# Side-chain preferences of a minibinder against a YbjN domain protein

A tryptophan in a loop was the most distinctive residue of the site studied on a YbjN domain-containing protein from Alphaproteobacteria. The site also took in a strand edge and a helix with hydrophobic side chains. All structures were computed, and every verdict on binding was a prediction from the modelled interface rather than a measurement.

Target sequence: MLIRSSHSNAVLDHPIAIMQGLVEANDWQMHHHSSDEIAIEISGYWSDYYISVKWHEDHSSIHISAVLDIFVIDQQKPEMMELISRLNERTWLGHFILTQDDGCLLFRHTTPMRGTGGATQEQIIDMIEATVAECEKYYPALFQLAIGSASADSATETVLMETVGHA

Starting binder, 64 residues: MSAIEELKEQAKKMLEILEKVPDGGRKSLKLMVYDDDGNKVFAASAKNLPKEEAKKILESILSQ

Predicted structure:
């Protein structure tokens, strides 16, 4: 996935202001917008992802949360927890979360920004691209386990084979 | 009816519909199960599936 820049601009700005420009430049569907949060939908190959970008002023941090369209039945929660534990050893940016109160599958990443005076557009683009890429890389394994077609072992093996086998 | 039984019933109905859908192009599957109180207990979706892959997914659900 390649995200289009909104401006030829290398200067620092507020992360939410950068997101507003990116939404316009990429024609993303915006579901929520406030002074400290933008929620969008980004279309991937396997699924559409609901992505929230939030600026936490009190921690000077950017929080990105992607909701996968996977909600796990109680019976499968232990096996899904096993799978995401294994996948999280392999992610280079962020991690998967299975919410225990319901069964929602998320990908989450938080970046501290203190001392910079804002973020660059390139930093925000990289964070969103990495989020979508990680979700896309592991989506088939997560999906197959969620529908009961794979164990944590077999789903992990399929991911490793697909990653190597694409040319 | 249990969540698994609801999912199997949905998969059976979707297979019947899928057989009538043209072979070409890419398909999307969206599966959702609610409990008797209307709470979501299961959801999963996938895009860009060839018809044969969509069929295999639905068949695997029925075989459980």

In the starting model, the binder's second strand paired with target Asp69 and Phe71. The following binder loop met the target loop around Trp46, and the binder's second helix lay against target Phe143 and Ile147. Each design placed substitutions in the parent sequence, the best binder up to that point.

## The loop after the second strand

The first design combined p.Lys47Phe, p.Leu49Phe, p.Ser60Phe and p.Gln64Leu. Against the parent sequence, it lost heavily on predicted affinity. No reliable complex emerged. Binder Lys47 had formed a salt bridge with target Asp48 and hydrogen bonds to Ser43 and Gly44, which a phenyl ring could not reproduce. Polar groups at binder positions 60 and 64 were also removed, so the cause was not isolated.

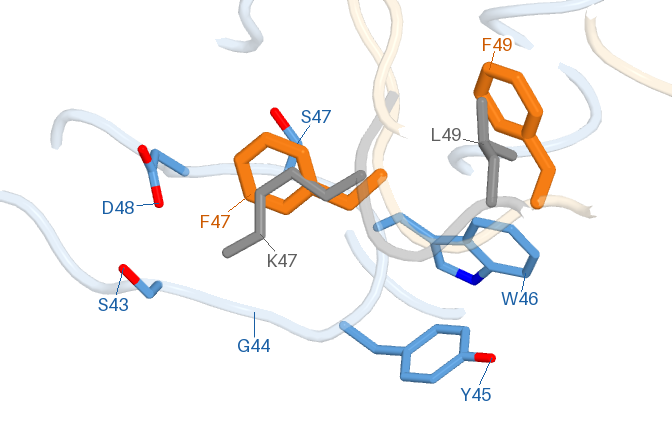
Binder p.Lys47Phe and p.Leu49Phe beside target Ser43 through Asp48, with old side chains gray, new ones orange and target residues blue. These views use one predicted model apiece and draw its polar contacts as dashes; the description keeps to bonds found in a majority of the models.

The p.Arg26Phe, p.Ser45Val, p.Lys47Tyr and p.Leu49Phe variant was dropped, being predicted to bind far worse. Its placement was uncertain. Tyrosine lacked the charge that had paired with target Asp48, and valine lacked the hydroxyl with which binder Ser45 had bonded to target Asp69.

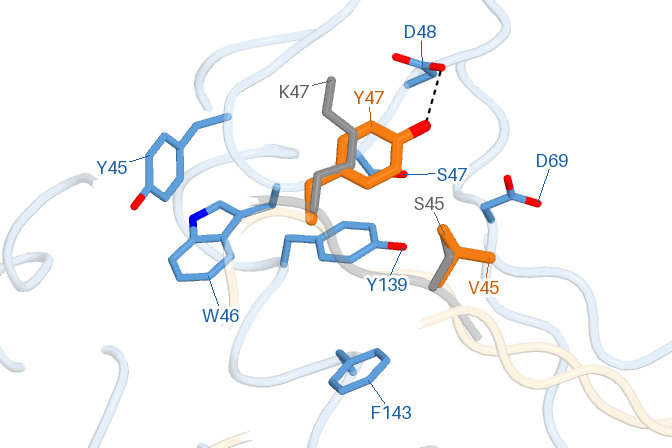
Binder p.Lys47Tyr and p.Ser45Val near target Trp46, Asp48, Asp69 and Tyr139.

## The paired strand and its flanks

Taken together, p.Ala43Arg, p.Leu49Tyr, p.Ser60Lys and p.Ile61Val amounted to a predicted improvement, and this design became the parent sequence. Binder Arg43 kept the backbone hydrogen bond to target Phe71, lay against that residue and added a salt bridge with Asp69. Binder Leu49 had only grazed target Trp46, whereas Tyr49 nestled against Trp46 and Phe143 and hydrogen-bonded to Gln144. Binder Lys60 exchanged a hydrogen bond to target Ser149 for simple contact, and Val61 touched both Ile147 and Ser149. The added charge pair and aromatic packing plausibly helped, but no substitution was tested alone.

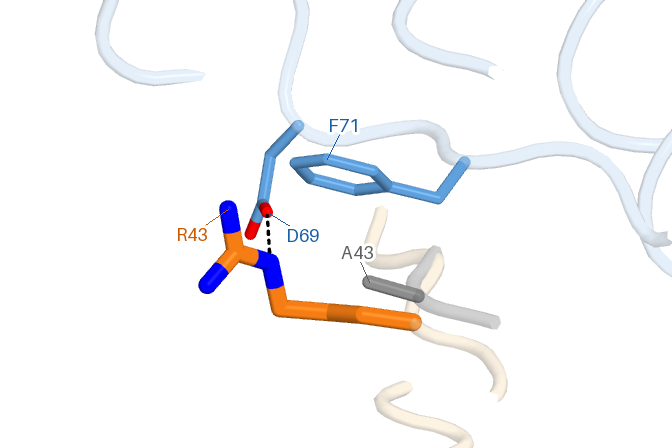
Binder p.Ala43Arg with target Asp69 and Phe71.

Against this new parent, a design with p.Arg26Ile, p.Asn48Phe, p.Lys60Arg and p.Gln64Asp lost substantially on predicted affinity. It could not be positioned with confidence. Binder Arg26 and Asn48 had both hydrogen-bonded to target Tyr45, so hydrophobic replacements may have weakened the hold on that loop.

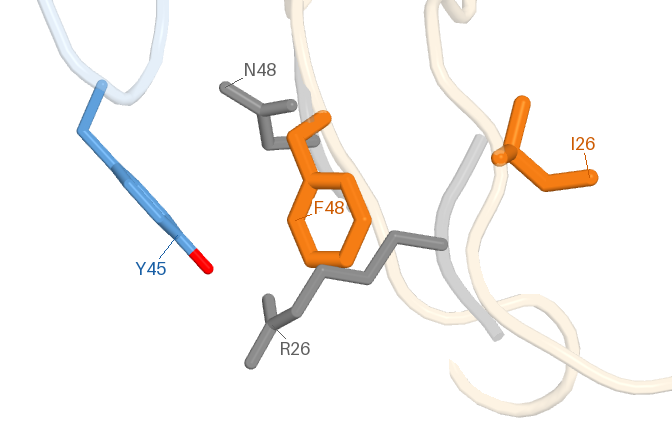
Binder p.Asn48Phe and p.Arg26Ile around target Tyr45.

The p.Leu31Trp and p.Ser45Tyr variant was set aside, with much weaker binding expected. Binder Trp31 reached target Phe143 as well as Ile147. Binder Tyr45 preserved the backbone bonds to target Asp69 and Tyr139 but lost the side-chain hydrogen bond to Asp69. Contacts with target Ile73 and Ser149 also lapsed elsewhere, suggesting that the added bulk disturbed the fit.

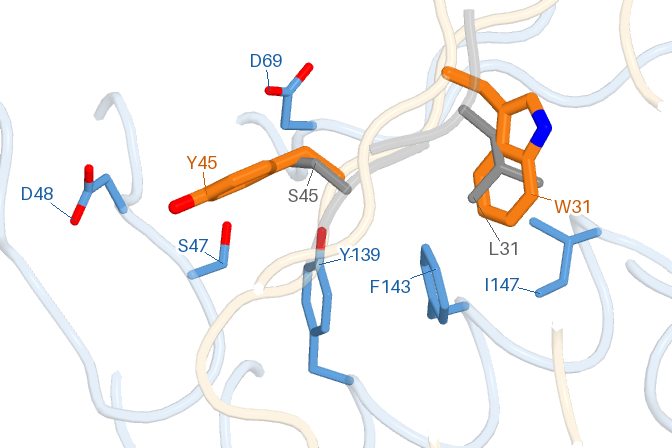
Binder p.Ser45Tyr and p.Leu31Trp near target Asp69, Tyr139, Phe143 and Ile147.

The computed result for p.Ser45Leu with p.Lys60Ile was a large setback. No dependable binding mode was found. Like valine and tyrosine, leucine could not mimic the short hydroxyl of binder Ser45 beside target Asp69, which hinted at a need for a small polar residue. The change at binder position 60, next to target Ser149, may also have contributed.

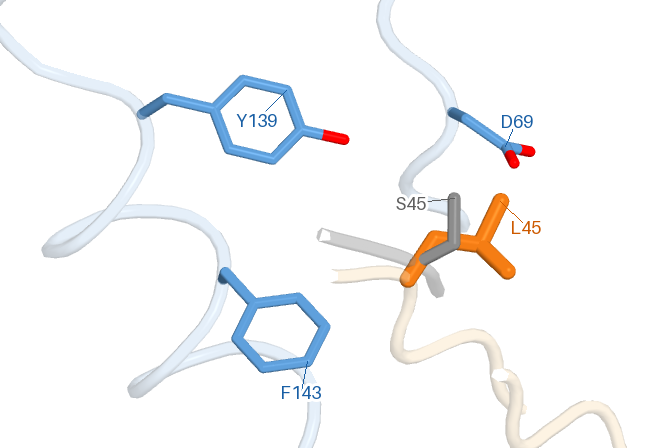
Binder p.Ser45Leu, laid onto the parent's pose, with target Asp69, Tyr139 and Phe143.

Compared with the parent sequence, the design bearing p.Ile4Phe, p.Arg43His, p.Ile57Ser and p.Gln64His fell far behind on predicted affinity. Binder His43 still hydrogen-bonded to target Asp69 and touched Ile70 and Phe71, but the salt bridge was gone. Binder Ser57 gave up the isoleucine's contacts with target Phe143 and Ile147, and His64 scarcely reached Gly148. Binder Phe4 added contact with target Gln75, evidently without compensating.

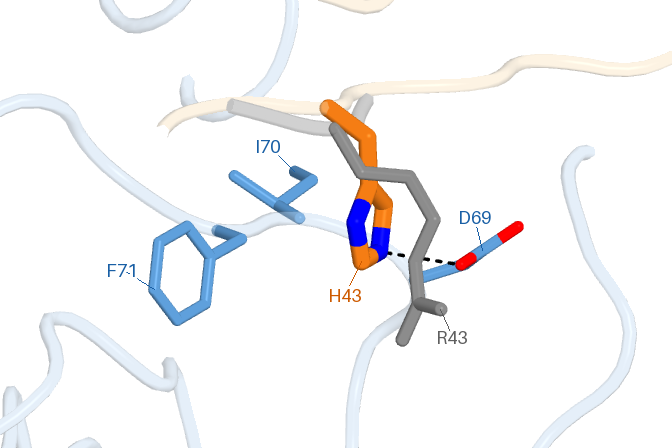
Binder p.Arg43His with target Asp69, Ile70 and Phe71.

## The hydrophobic surface and adjoining loop

The p.Leu7Phe and p.Tyr49Trp variant was discarded, as it was modelled to bind far less well. Binder Phe7 settled against target Ile73. Binder Trp49 covered target Trp46, Pro140, Phe143 and Gln144, but without the tyrosine's hydrogen bond to Gln144. Neighbouring binder Asn48 also lost a backbone bond to target Tyr45. The broader ring contact may not have repaid these polar losses.

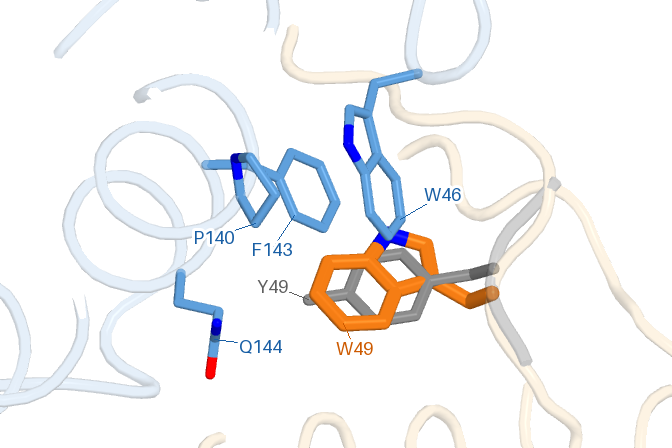
Binder p.Tyr49Trp among target Trp46, Pro140, Phe143 and Gln144.

For p.Leu7Met, p.Arg43Ser, p.Ala46Trp and p.Lys47Phe, the prediction was a severe setback. Modelling gave no credible arrangement. The binder lost the charges that had paired with target Asp69 and Asp48, and tryptophan probably crowded the space where binder Ala46 had met target Tyr139 and Phe143.

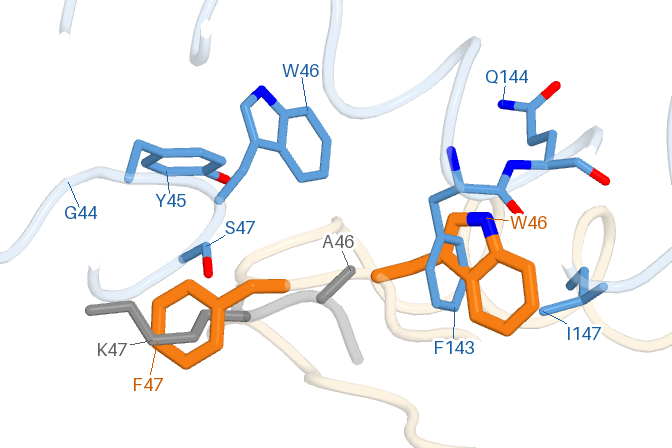
Binder p.Lys47Phe and p.Ala46Trp, laid onto the parent's pose, near target Tyr45, Trp46 and Phe143.

Against the parent sequence, the p.Leu7Ile and p.Phe42Met design won on predicted affinity and replaced it as parent. Binder Leu7 had only brushed target Ile73 and Ile147, whereas Ile7 rested against both. Binder Met42 kept those same partners while relinquishing the phenylalanine's contacts with target Phe71 and Ala146. Flexible methionine and branched isoleucine may have fitted this aliphatic patch better as a pair.

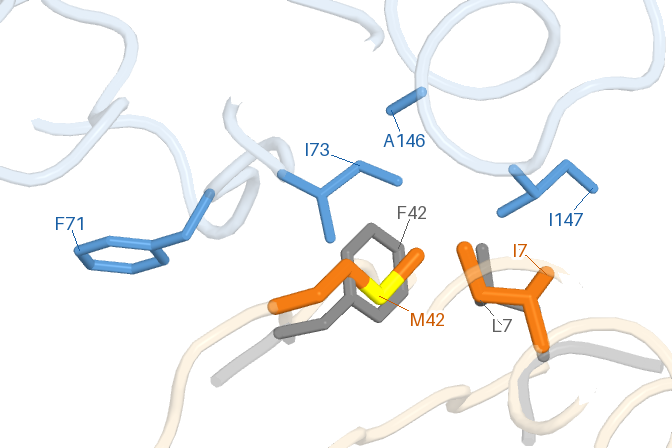
Binder p.Phe42Met and p.Leu7Ile with target Phe71, Ile73, Ala146 and Ile147.

The p.Ile7Val, p.Leu29Lys, p.Lys60Ala and p.Val61Ala variant was rejected, with far poorer binding predicted. Its docking was unresolved. Binder positions 7 and 61 both shrank beside target Ile147, and a charge replaced binder Leu29 next to target Phe143. These changes probably eroded the hydrophobic contact.

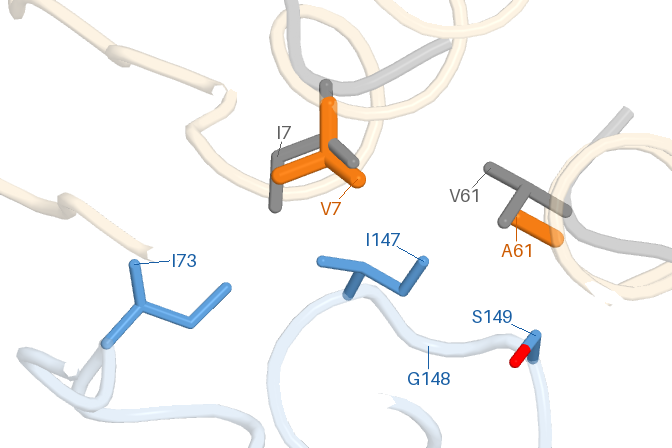
Binder p.Val61Ala and p.Ile7Val near target Ile73, Ile147, Gly148 and Ser149.

## The strand edge and second helix

In sum, p.Leu31Trp, p.Arg43Pro, p.Ala46Met and p.Tyr49His were a major predicted setback. No trustworthy complex resulted. Proline at binder position 43 removed both the charge facing target Asp69 and the backbone amide hydrogen available for strand pairing at Phe71. Larger residues at binder positions 31 and 46 may also have crowded the target helix.

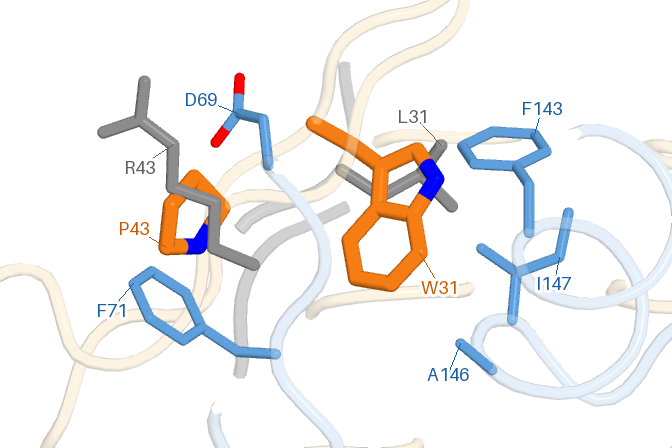
Binder p.Arg43Pro and p.Leu31Trp near target Asp69, Phe71, Phe143 and Ile147.

Relative to the parent sequence, the p.Arg43Ala and p.Lys60Ser design lost on predicted affinity, though less sharply. Binder Ala43 retained the backbone bond to target Phe71 but no longer engaged Asp69, while Ser60 gained a hydrogen bond to the backbone of target Ser149. Binder Ile57 also slipped away from target Phe143 and Ile147. This paired reversion supported a role for the arginine salt bridge without proving it.

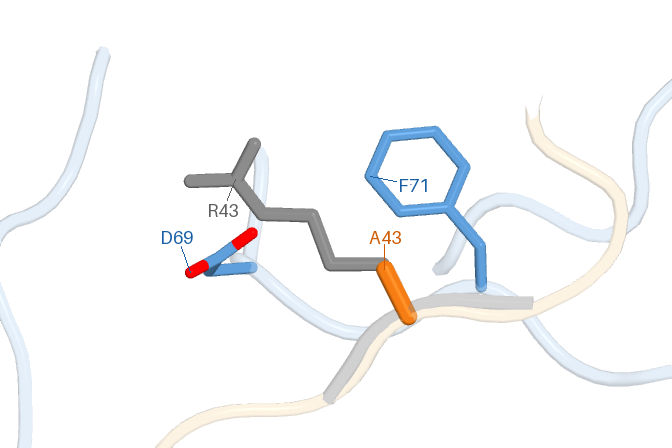
Binder p.Arg43Ala with target Asp69 and Phe71.

The p.Ile57Thr and p.Gln64Ser variant brought no predicted gain or loss, and the parent sequence was retained. Binder Thr57 kept the backbone bond to target Ser149 but shed the contacts with Phe143, Gln144 and Ile147. Binder position 64 remained marginal to target Gly148. The isoleucine contacts therefore appeared dispensable here, which cautioned against blaming earlier declines on their loss alone.

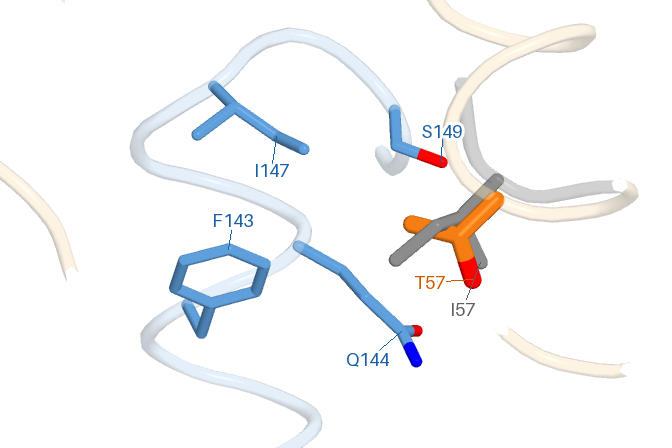
Binder p.Ile57Thr beside target Phe143, Gln144, Ile147 and Ser149.

## The contacts around target Trp46

The modelled outcome of p.Lys40Arg, p.Met42Ile, p.Ala46Gly and p.Lys47Gln was a large setback. The binder found no well-defined position. Glutamine at binder position 47 was polar but could not form the salt bridge with target Asp48. Glycine removed the methyl group facing target Phe143 and may have loosened the binder strand.

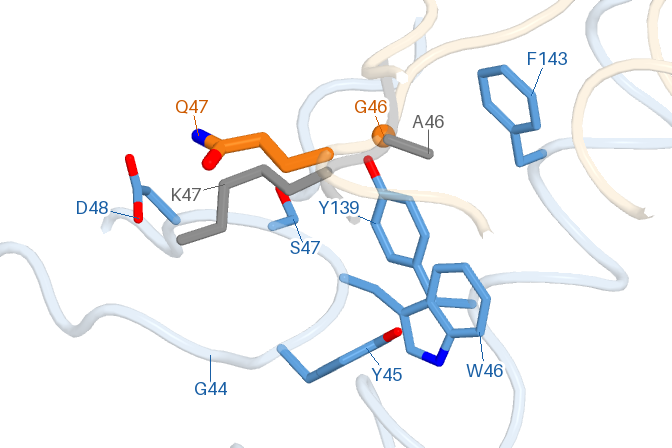
Binder p.Lys47Gln and p.Ala46Gly, laid onto the parent's pose, near target Trp46, Asp48 and Phe143.

Against the parent sequence, the p.Tyr49Leu and p.Lys60His design lost badly on predicted affinity. Its orientation remained uncertain. Leucine offered neither the ring that had met target Trp46 and Phe143 nor a hydroxyl for Gln144. The starting binder had docked with Leu49, however, so those contacts did not fully explain the result.

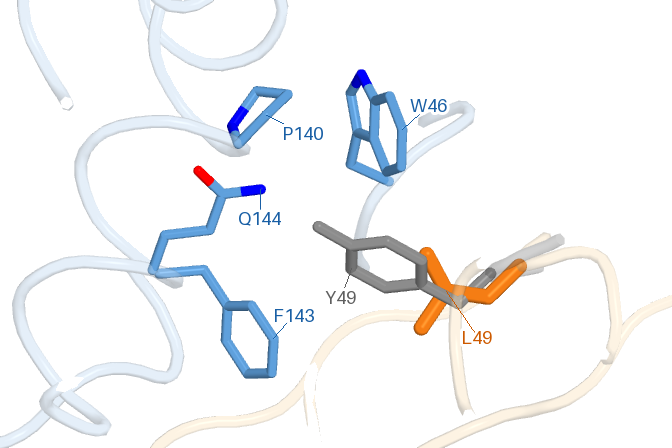
Binder p.Tyr49Leu among target Trp46, Pro140, Phe143 and Gln144.

## The complete interface

The best design carried p.Leu7Ile, p.Phe42Met, p.Ala43Arg, p.Leu49Tyr, p.Ser60Lys and p.Ile61Val. Its interface was modelled confidently, and it was predicted to bind far better than the starting binder.

Final sequence: MSAIEEIKEQAKKMLEILEKVPDGGRKSLKLMVYDDDGNKVMRASAKNYPKEEAKKILEKVLSQ

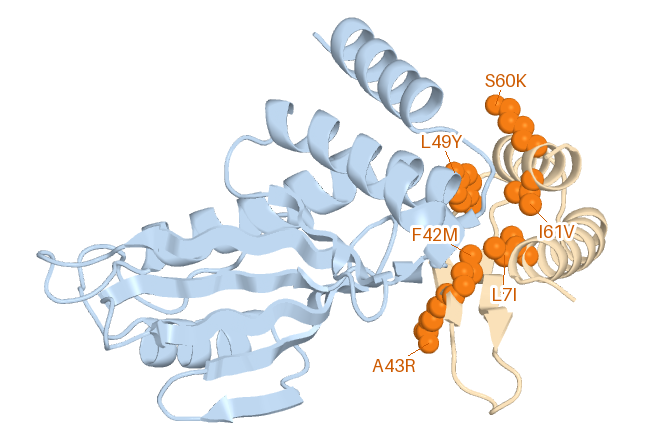
The final complex, with the target pale blue, the binder pale orange and side chains that differ from the start as orange spheres.

Although substitutions were always tested in groups, the predictions favored a consistent pattern. The binder strand paired with target Asp69 and Phe71, with arginine at binder position 43 and serine at 45 engaging Asp69. Lysine at binder position 47 matched target Asp48, while binder Arg26 and Asn48 hydrogen-bonded to target Tyr45. Tyrosine at binder position 49 supplied a ring for target Trp46 and Phe143 and a hydroxyl for Gln144.

Against target Ile73, Phe143 and Ile147, the predictions favored aliphatic side chains at binder positions 7, 29, 31, 42 and 61, with a small alanine at 46. Binder positions 57 and 64 appeared more tolerant. They disfavored designs that removed either salt bridge, replaced polar anchors with hydrophobic residues, or put tryptophan at binder positions 31, 46 or 49.